A leucine on a helix of the phosphocarrier protein HPr, from Planctomycetota, lies at the centre of this site, with charged residues around the edges. The binder is a nanobody, numbered sequentially rather than by an antibody scheme.

Target: MPVYHATRIVVVRHADGLHARPAEMVARQAMQYKSRVELVRDQRRIDARSILNILTLGAECGVQLIVEAEGDDADAAVEAIARLIESEFTTEAPSHEQRPCGDGG

Starting nanobody: EVQLVESGGGLVQPGGSLRLSCAASGRTSSISYMGWFRQAPGQEREFVALIKWSGGRPDYSDSAKGRFTISRDNAKNTVYLQMNSLKPEDTGVYFCAAVDTDVPNGHYWGQGTQVTVSS

Backbone model:
Amino acid sequence: MPVYHATRIVVVRHADGLHARPAEMVARQAMQYKSRVELVRDQRRIDARSILNILTLGAECGVQLIVEAEGDDADAAVEAIARLIESEFTTEAPSHEQRPCGDGG
Amino acid sequence: EVQLVESGGGLVQPGGSLRLSCAASGRTSSISYMGWFRQAPGQEREFVALIKWSGGRPDYSDSAKGRFTISRDNAKNTVYLQMNSLKPEDTGVYFCAAVDTDVPNGHYWGQGTQVTVSS
Repeated sequence: MPVYHATRIVVVRHADGLHARPAEMVARQAMQYKSRVELVRDQRRIDARSILNILTLGAECGVQLIVEAEGDDADAAVEAIARLIESEFTTEAPSHEQRPCGDGG
Repeated sequence: EVQLVESGGGLVQPGGSLRLSCAASGRTSSISYMGWFRQAPGQEREFVALIKWSGGRPDYSDSAKGRFTISRDNAKNTVYLQMNSLKPEDTGVYFCAAVDTDVPNGHYWGQGTQVTVSS
């Protein structure tokens, strides 16, 4: 079986950034794939299966990240993780009148 | 470097309560998050609760929500975990964790404190 590499650029869309709950969701999702998944911000590369490592990125709303994966299911892994990072993580937020992030980006 | 010291663990009956404390020392001025993970024998360490140091709503795991409360005392660089309605499945070693987003790979663990919920 060939080993695949996949990458995708994403922008954090959650108003509070990749705080602990979104970071936990990303980590849980990354554990579902055989591929090694990493998140990259500038010069920092971290293991996407680690909540604490994700939090060290300090990825606020609007921050650009690269999702990288290597393995048999690399494409699927990157797609799943990218969707989570680009989604509004459900926290039962009440307001619907504004976008999750400002337009700074 | 940051040192984390947990306390408050022990043996308690089902339905009981415990309060864990974690004091941070060393280079604490840029800590961004503090909180708690736990690990049962043979299991991976799992998230319990985290709080952002600058303020805001704490994050809880589904198993902790409604029963556990994390709080902080900024003057003492200490976080607390109030655990109520404890169940046998809450048994494990509870680890304090801290995150410093100004330091590459800046995260720290305490040594852990044992919580045993048993009749």

That leucine, target L52, meets binder F37, A97, V99, H107 and W109. Every structure and outcome here comes from a predictive model, with nothing measured in an assay. All substitutions are in the binder.

## Variant 1

What comes of Y to F at position 33, R to L at 57 and A to G at 97? Y33 rests on target L55, R57 pairs with target D16, and A97 meets target L52.

Result: The variant scores below the starting design and has no reliable placement. Losing a salt bridge may contribute.

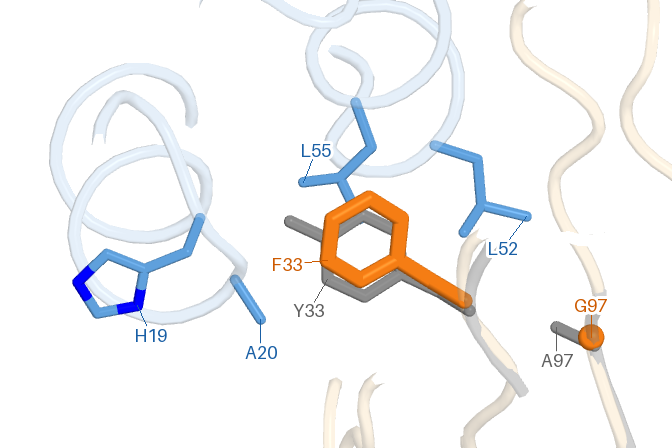
Y to F at 33 and A to G at 97, overlaid on the earlier pose by target A20, L52 and L55, with old side chains gray, new orange and target blue. Each close-up shows one of several predicted models, with close polar atoms joined by dashes; the text counts only contacts that most of the models share.

## Variant 2

How does CDR3 take V to I at position 103, N to G at 105 and H to G at 107? The first two barely reach the target, while H107 contacts target L52 and hydrogen-bonds to N53.

Result: Binding is less likely, by the model, and the pose is uncertain. Two glycines may loosen the loop and leave target L52 less covered.

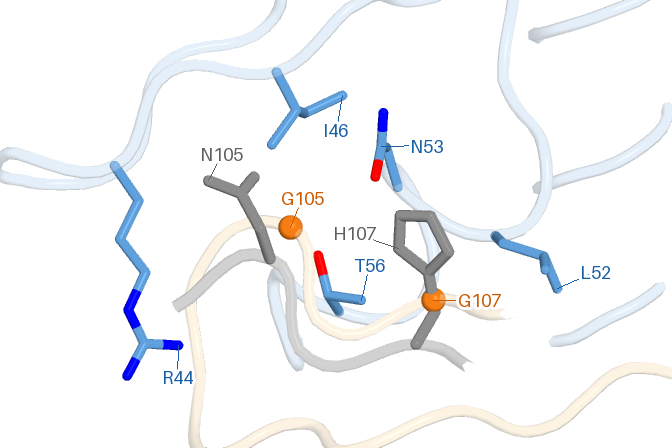
H to G at 107 and N to G at 105, near target L52, N53 and T56.

## Variant 3

What about Y to W at position 33, L to Y at 50 and H to N at 107? The old residues lie against target L55, A20 and L52, respectively.

Result: It scores far below the running best, with no dependable pose. The larger rings may crowd the target.

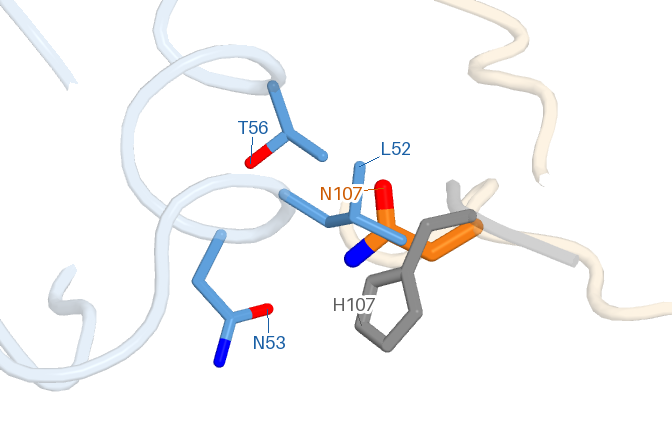
H to N at 107, overlaid on the earlier pose by target L52, N53 and T56.

## Variant 4

What follows from D to K at position 59, T to F at 101 and G to R at 106? D59 hydrogen-bonds to target H19 and the A20 backbone. T101 rests on target T56 and G58, and G106 grazes T56.

Result: The model finds binding far less likely and settles on no pose. Lysine cannot accept aspartate's hydrogen bonds, one possible cause.

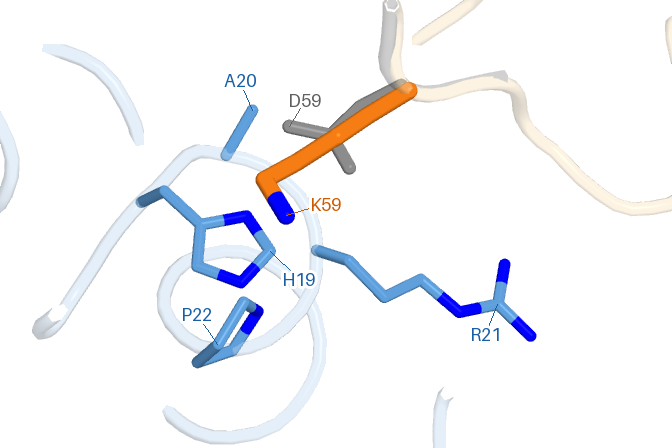
D to K at 59, overlaid on the earlier pose by target H19, A20 and R21.

## Variant 5

How do L to S at position 50, V to F at 103 and N to R at 105 fare? L50 covers target A20, V103 brushes target R44, and N105 skims target I46, N53 and T56.

Result: The variant falls far below the running best and cannot be placed reliably. Serine may leave a gap over target A20.

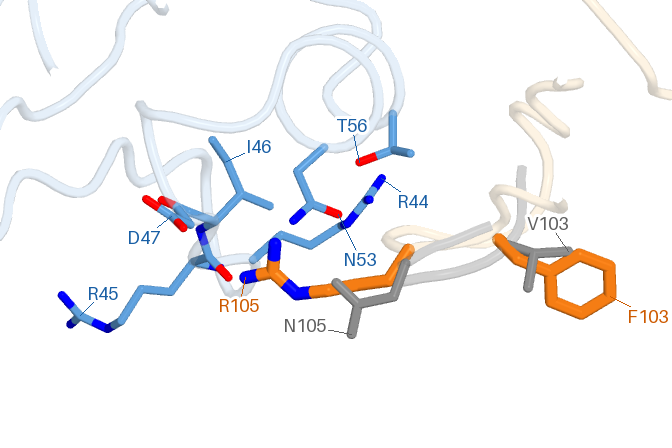
N to R at 105 and V to F at 103, overlaid on the earlier pose by target R44, R45 and I46.

## Variant 6

What of Y to F at position 33, L to Y at 50, P to D at 104 and N to K at 105? Y33 and L50 contact target L55 and A20, while the other two lie lightly against the target.

Result: This one is less likely to bind, by the model. Its pose is too uncertain to show why.

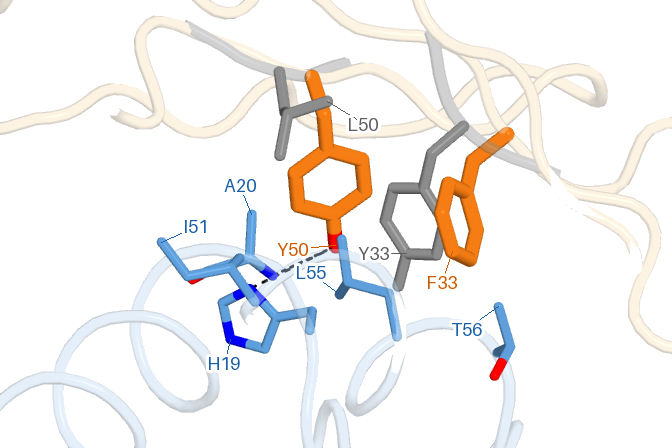
L to Y at 50 and Y to F at 33, near target H19, A20 and L55.

## Variant 7

What happens with L to Y at position 50, R to Q at 57, D to Y at 59 and V to T at 99? The CDR2 trio engages target D16, H19 and A20, and V99 sits against target L52, L55 and T56.

Result: It scores below the running best, without a trustworthy pose. Giving up both CDR2 charges plausibly costs polar contacts.

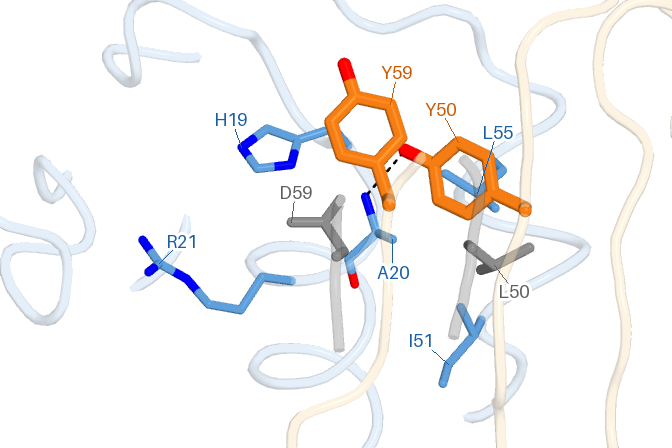
D to Y at 59 and L to Y at 50, near target H19, A20 and R21.

## Variant 8

What do T to Q at position 101, V to I at 103 and H to Y at 107 do? T101 meets target T56 and G58, V103 grazes target R44, and H107 engages target L52 and N53.

Result: The variant scores above the starting design and becomes the running best. Q101 keeps threonine's contacts, hydrogen-bonds to the target L55 backbone, and bonds through its own backbone to target R44. Y107 trades a hydrogen bond for broader packing over target L52, N53 and T56. Either could explain the gain, while I103 remains peripheral.

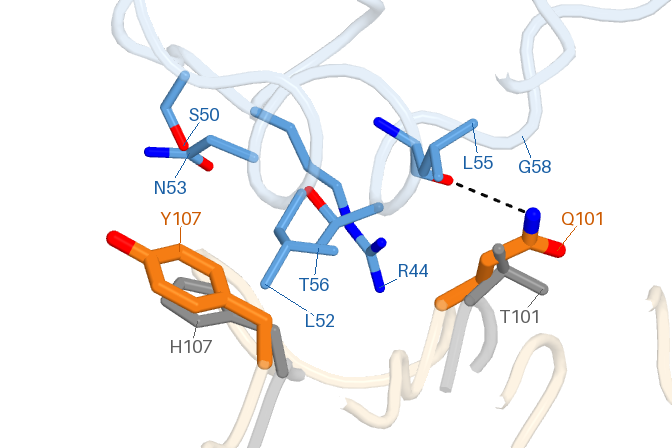
T to Q at 101 and H to Y at 107, near target R44, L52, L55 and T56.

## Variant 9

What about Y to H at position 33, D to S at 59 and A to S at 97? Y33 and A97 touch target L55 and L52, and D59 bonds to target H19 and A20.

Result: Predicted binding is less likely. H33 and S97 keep their contacts, but S59 loses the hydrogen bonds, perhaps being too short. Salt bridges from binder K52 to target E60 and binder D62 to target R21 also vanish.

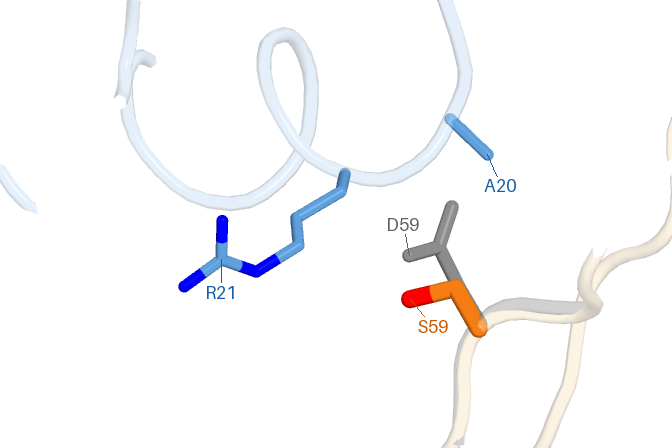
D to S at 59 by target A20 and R21, with the old binder overlaid on the new pose.

## Variant 10

How do K to Y at position 52, Q to S at 101 and D to S at 102 fare? K52 pairs with target E60, Q101 bonds to target R44 and L55, and D102 brushes R44.

Result: The running best stays ahead. Y52 only grazes target H19, S101 loses its hydrogen bonds, and S102 has no lasting contact. Binder D62 also releases target R21. The lost charge and shorter reach at 101 are likely causes.

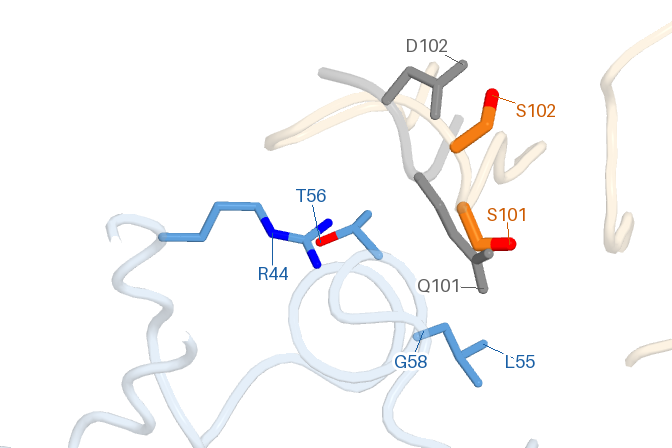
Q to S at 101 and D to S at 102, near target R44, L55 and T56.

## Variant 11

What comes of D to E at position 59, D to N at 102, P to I at 104 and Y to L at 107? D59 bonds to target H19 and A20, D102 and P104 skim target R44, and Y107 spans target L52, N53 and T56.

Result: It scores below the running best. E59 keeps the charge but loses the hydrogen bonds, suggesting that length matters. L107 covers only target L52, N102 and I104 make no stable contact, and the bridges to target E60 and R21 disappear.

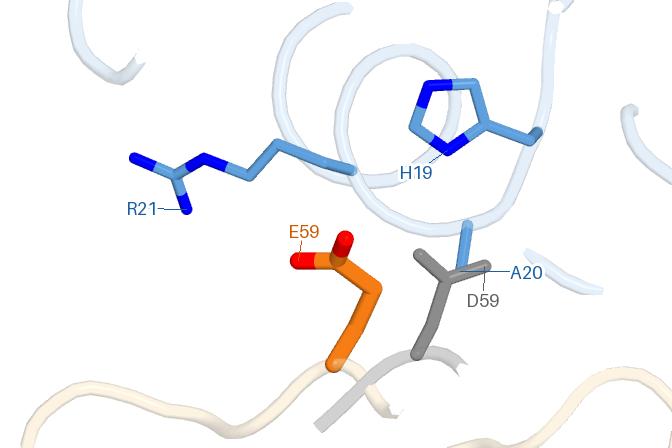
D to E at 59, near target H19, A20 and R21.

## Variant 12

What follows from D to S at position 102, P to I at 104 and Y to I at 108? D102 and P104 graze target R44, and Y108 has no lasting contact.

Result: More likely to bind, by the model, this becomes the running best. S102 and I104 touch the target only lightly and I108 stays clear, so contacts do not explain the gain. S102 and I104 each appeared in a lower-scoring variant, so context matters.

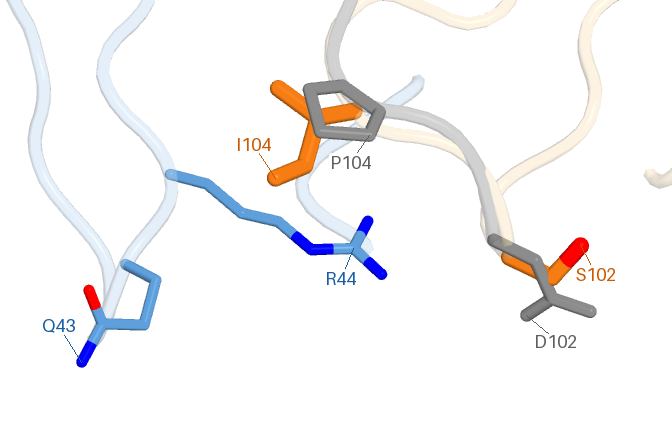
P to I at 104 and D to S at 102, near target Q43 and R44.

## Variant 13

What of Y to H at position 33, R to K at 57 and S to F at 102? Y33 rests on target L55, R57 pairs with target D16, and S102 brushes target R44.

Result: The variant scores far below the running best, with an uncertain pose. H33 kept its contact in variant 9, which may point to the other substitutions.

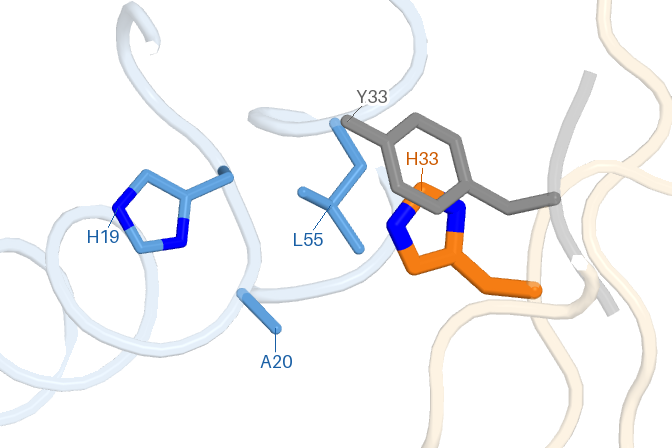
Y to H at 33, near target H19, A20 and L55.

## Variant 14

How does CDR3 take Q to E at position 101, S to D at 102, I to P at 104 and N to G at 105? Q101 bonds to target R44 and L55, and the rest make glancing contacts.

Result: Binding is far less likely, by the model. E101 merely grazes target R44, G105 grazes target T56, and D102 and P104 lose touch. Glutamate cannot donate glutamine's hydrogen bond to a backbone carbonyl, which may unseat the loop.

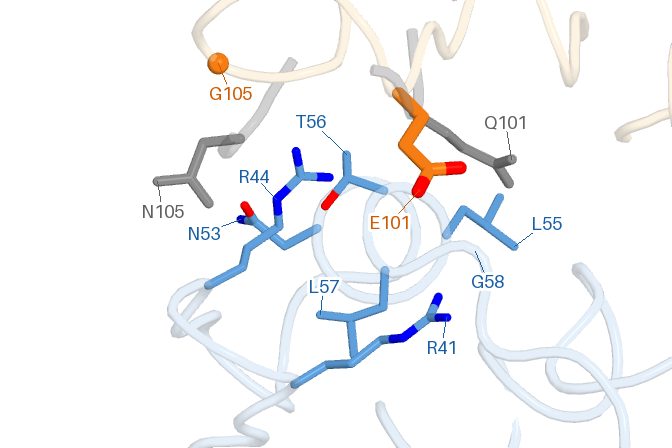
Q to E at 101 and N to G at 105, near target R44, L55 and T56.

## Variant 15

What happens with L to F at position 50, D to E at 59, N to F at 105 and G to V at 106? L50 and D59 both engage target A20, while N105 and G106 skim target T56.

Result: It lands far below the running best and has no reliable placement. All four side chains grow, so crowding is plausible.

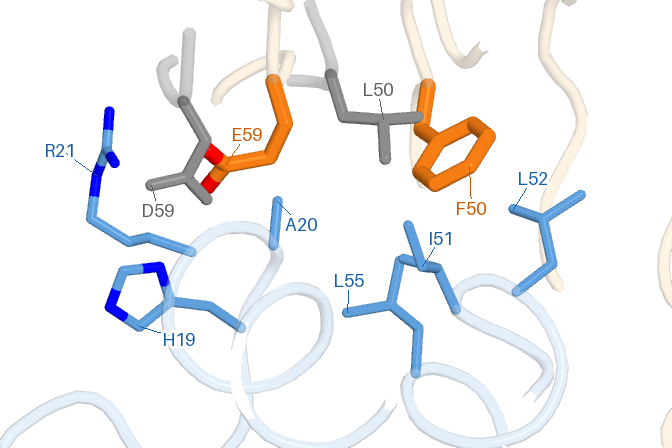
D to E at 59 and L to F at 50, near target H19, A20 and R21.

## Variant 16

What do K to R at position 52, G to S at 55, I to Y at 104 and N to D at 105 do? K52 now barely reaches target E60, and G55 has no stable contact. I104 grazes target Q43 and R44, and N105 skims target R45, I46, N53 and T56.

Result: The variant scores above the running best and replaces it. R52 pairs with target E60 and hydrogen-bonds to the D16 backbone. Y104 lies against target R44 and bonds to the R45 backbone. Binder D59 gains a bond to the target R21 backbone, and S102's backbone gains one to target R44. Contacts at S55 and D105 are unchanged, so R52 and Y104 are the likelier contributors.

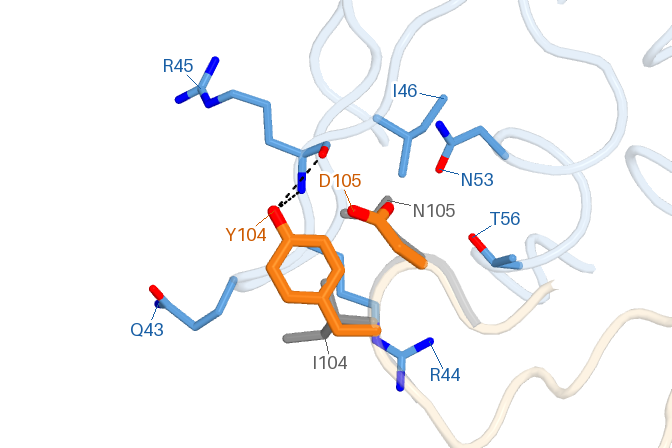
N to D at 105 and I to Y at 104, near target R44, R45 and I46.

## Variant 17

What about Q to S at position 101, Y to P at 104 and Y to G at 107? Q101 bonds to target R44 and L55, Y104 engages target R44 and R45, and Y107 covers target L52, N53 and T56.

Result: The model rates binding far less likely. S101 and P104 lose contact, G107 only brushes the target, and the bonds just gained by binder D59 and S102 go. The smaller residues probably cannot reach.

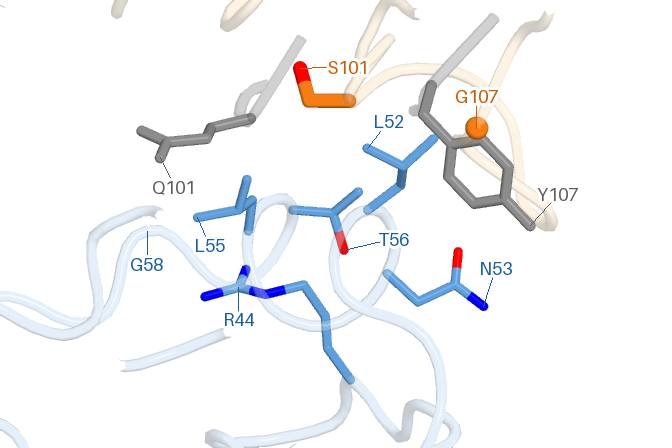
Q to S at 101 and Y to G at 107, near target R44, L52 and T56.

## What the target wants

Variant 16, which also carries the substitutions of variants 8 and 12, is the overall best. It scores far above the start, with a confidently predicted interface.

Final nanobody: EVQLVESGGGLVQPGGSLRLSCAASGRTSSISYMGWFRQAPGQEREFVALIRWSSGRPDYSDSAKGRFTISRDNAKNTVYLQMNSLKPEDTGVYFCAAVDQSIYDGYIWGQGTQVTVSS

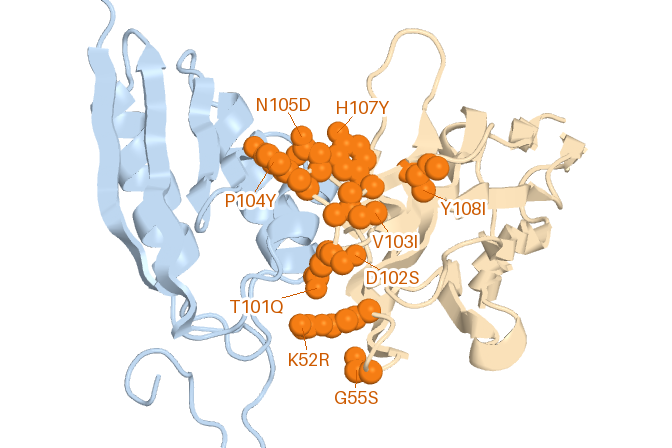
The final complex, target pale blue and binder pale orange, with changed side chains as orange spheres.

The predictions favor hydrophobic cover for target I51, L52 and L55, supplied by binder Y33, F37, F47, A97, V99 and W109, with a broad ring at 107. In CDR3, they favor glutamine at 101 and tyrosine at 104, each reaching the target's backbone. In CDR2, they favor leucine at 50 over target A20, arginines at 52 and 57 facing target E60 and D16, and aspartate at 59 beside target H19. Binder D62 pairs with target R21.

They disfavor replacing binder Y33, L50, R57 or D59, shortening or charging Q101, and shrinking Y107. Because substitutions always came in groups, each single-position preference remains an inference.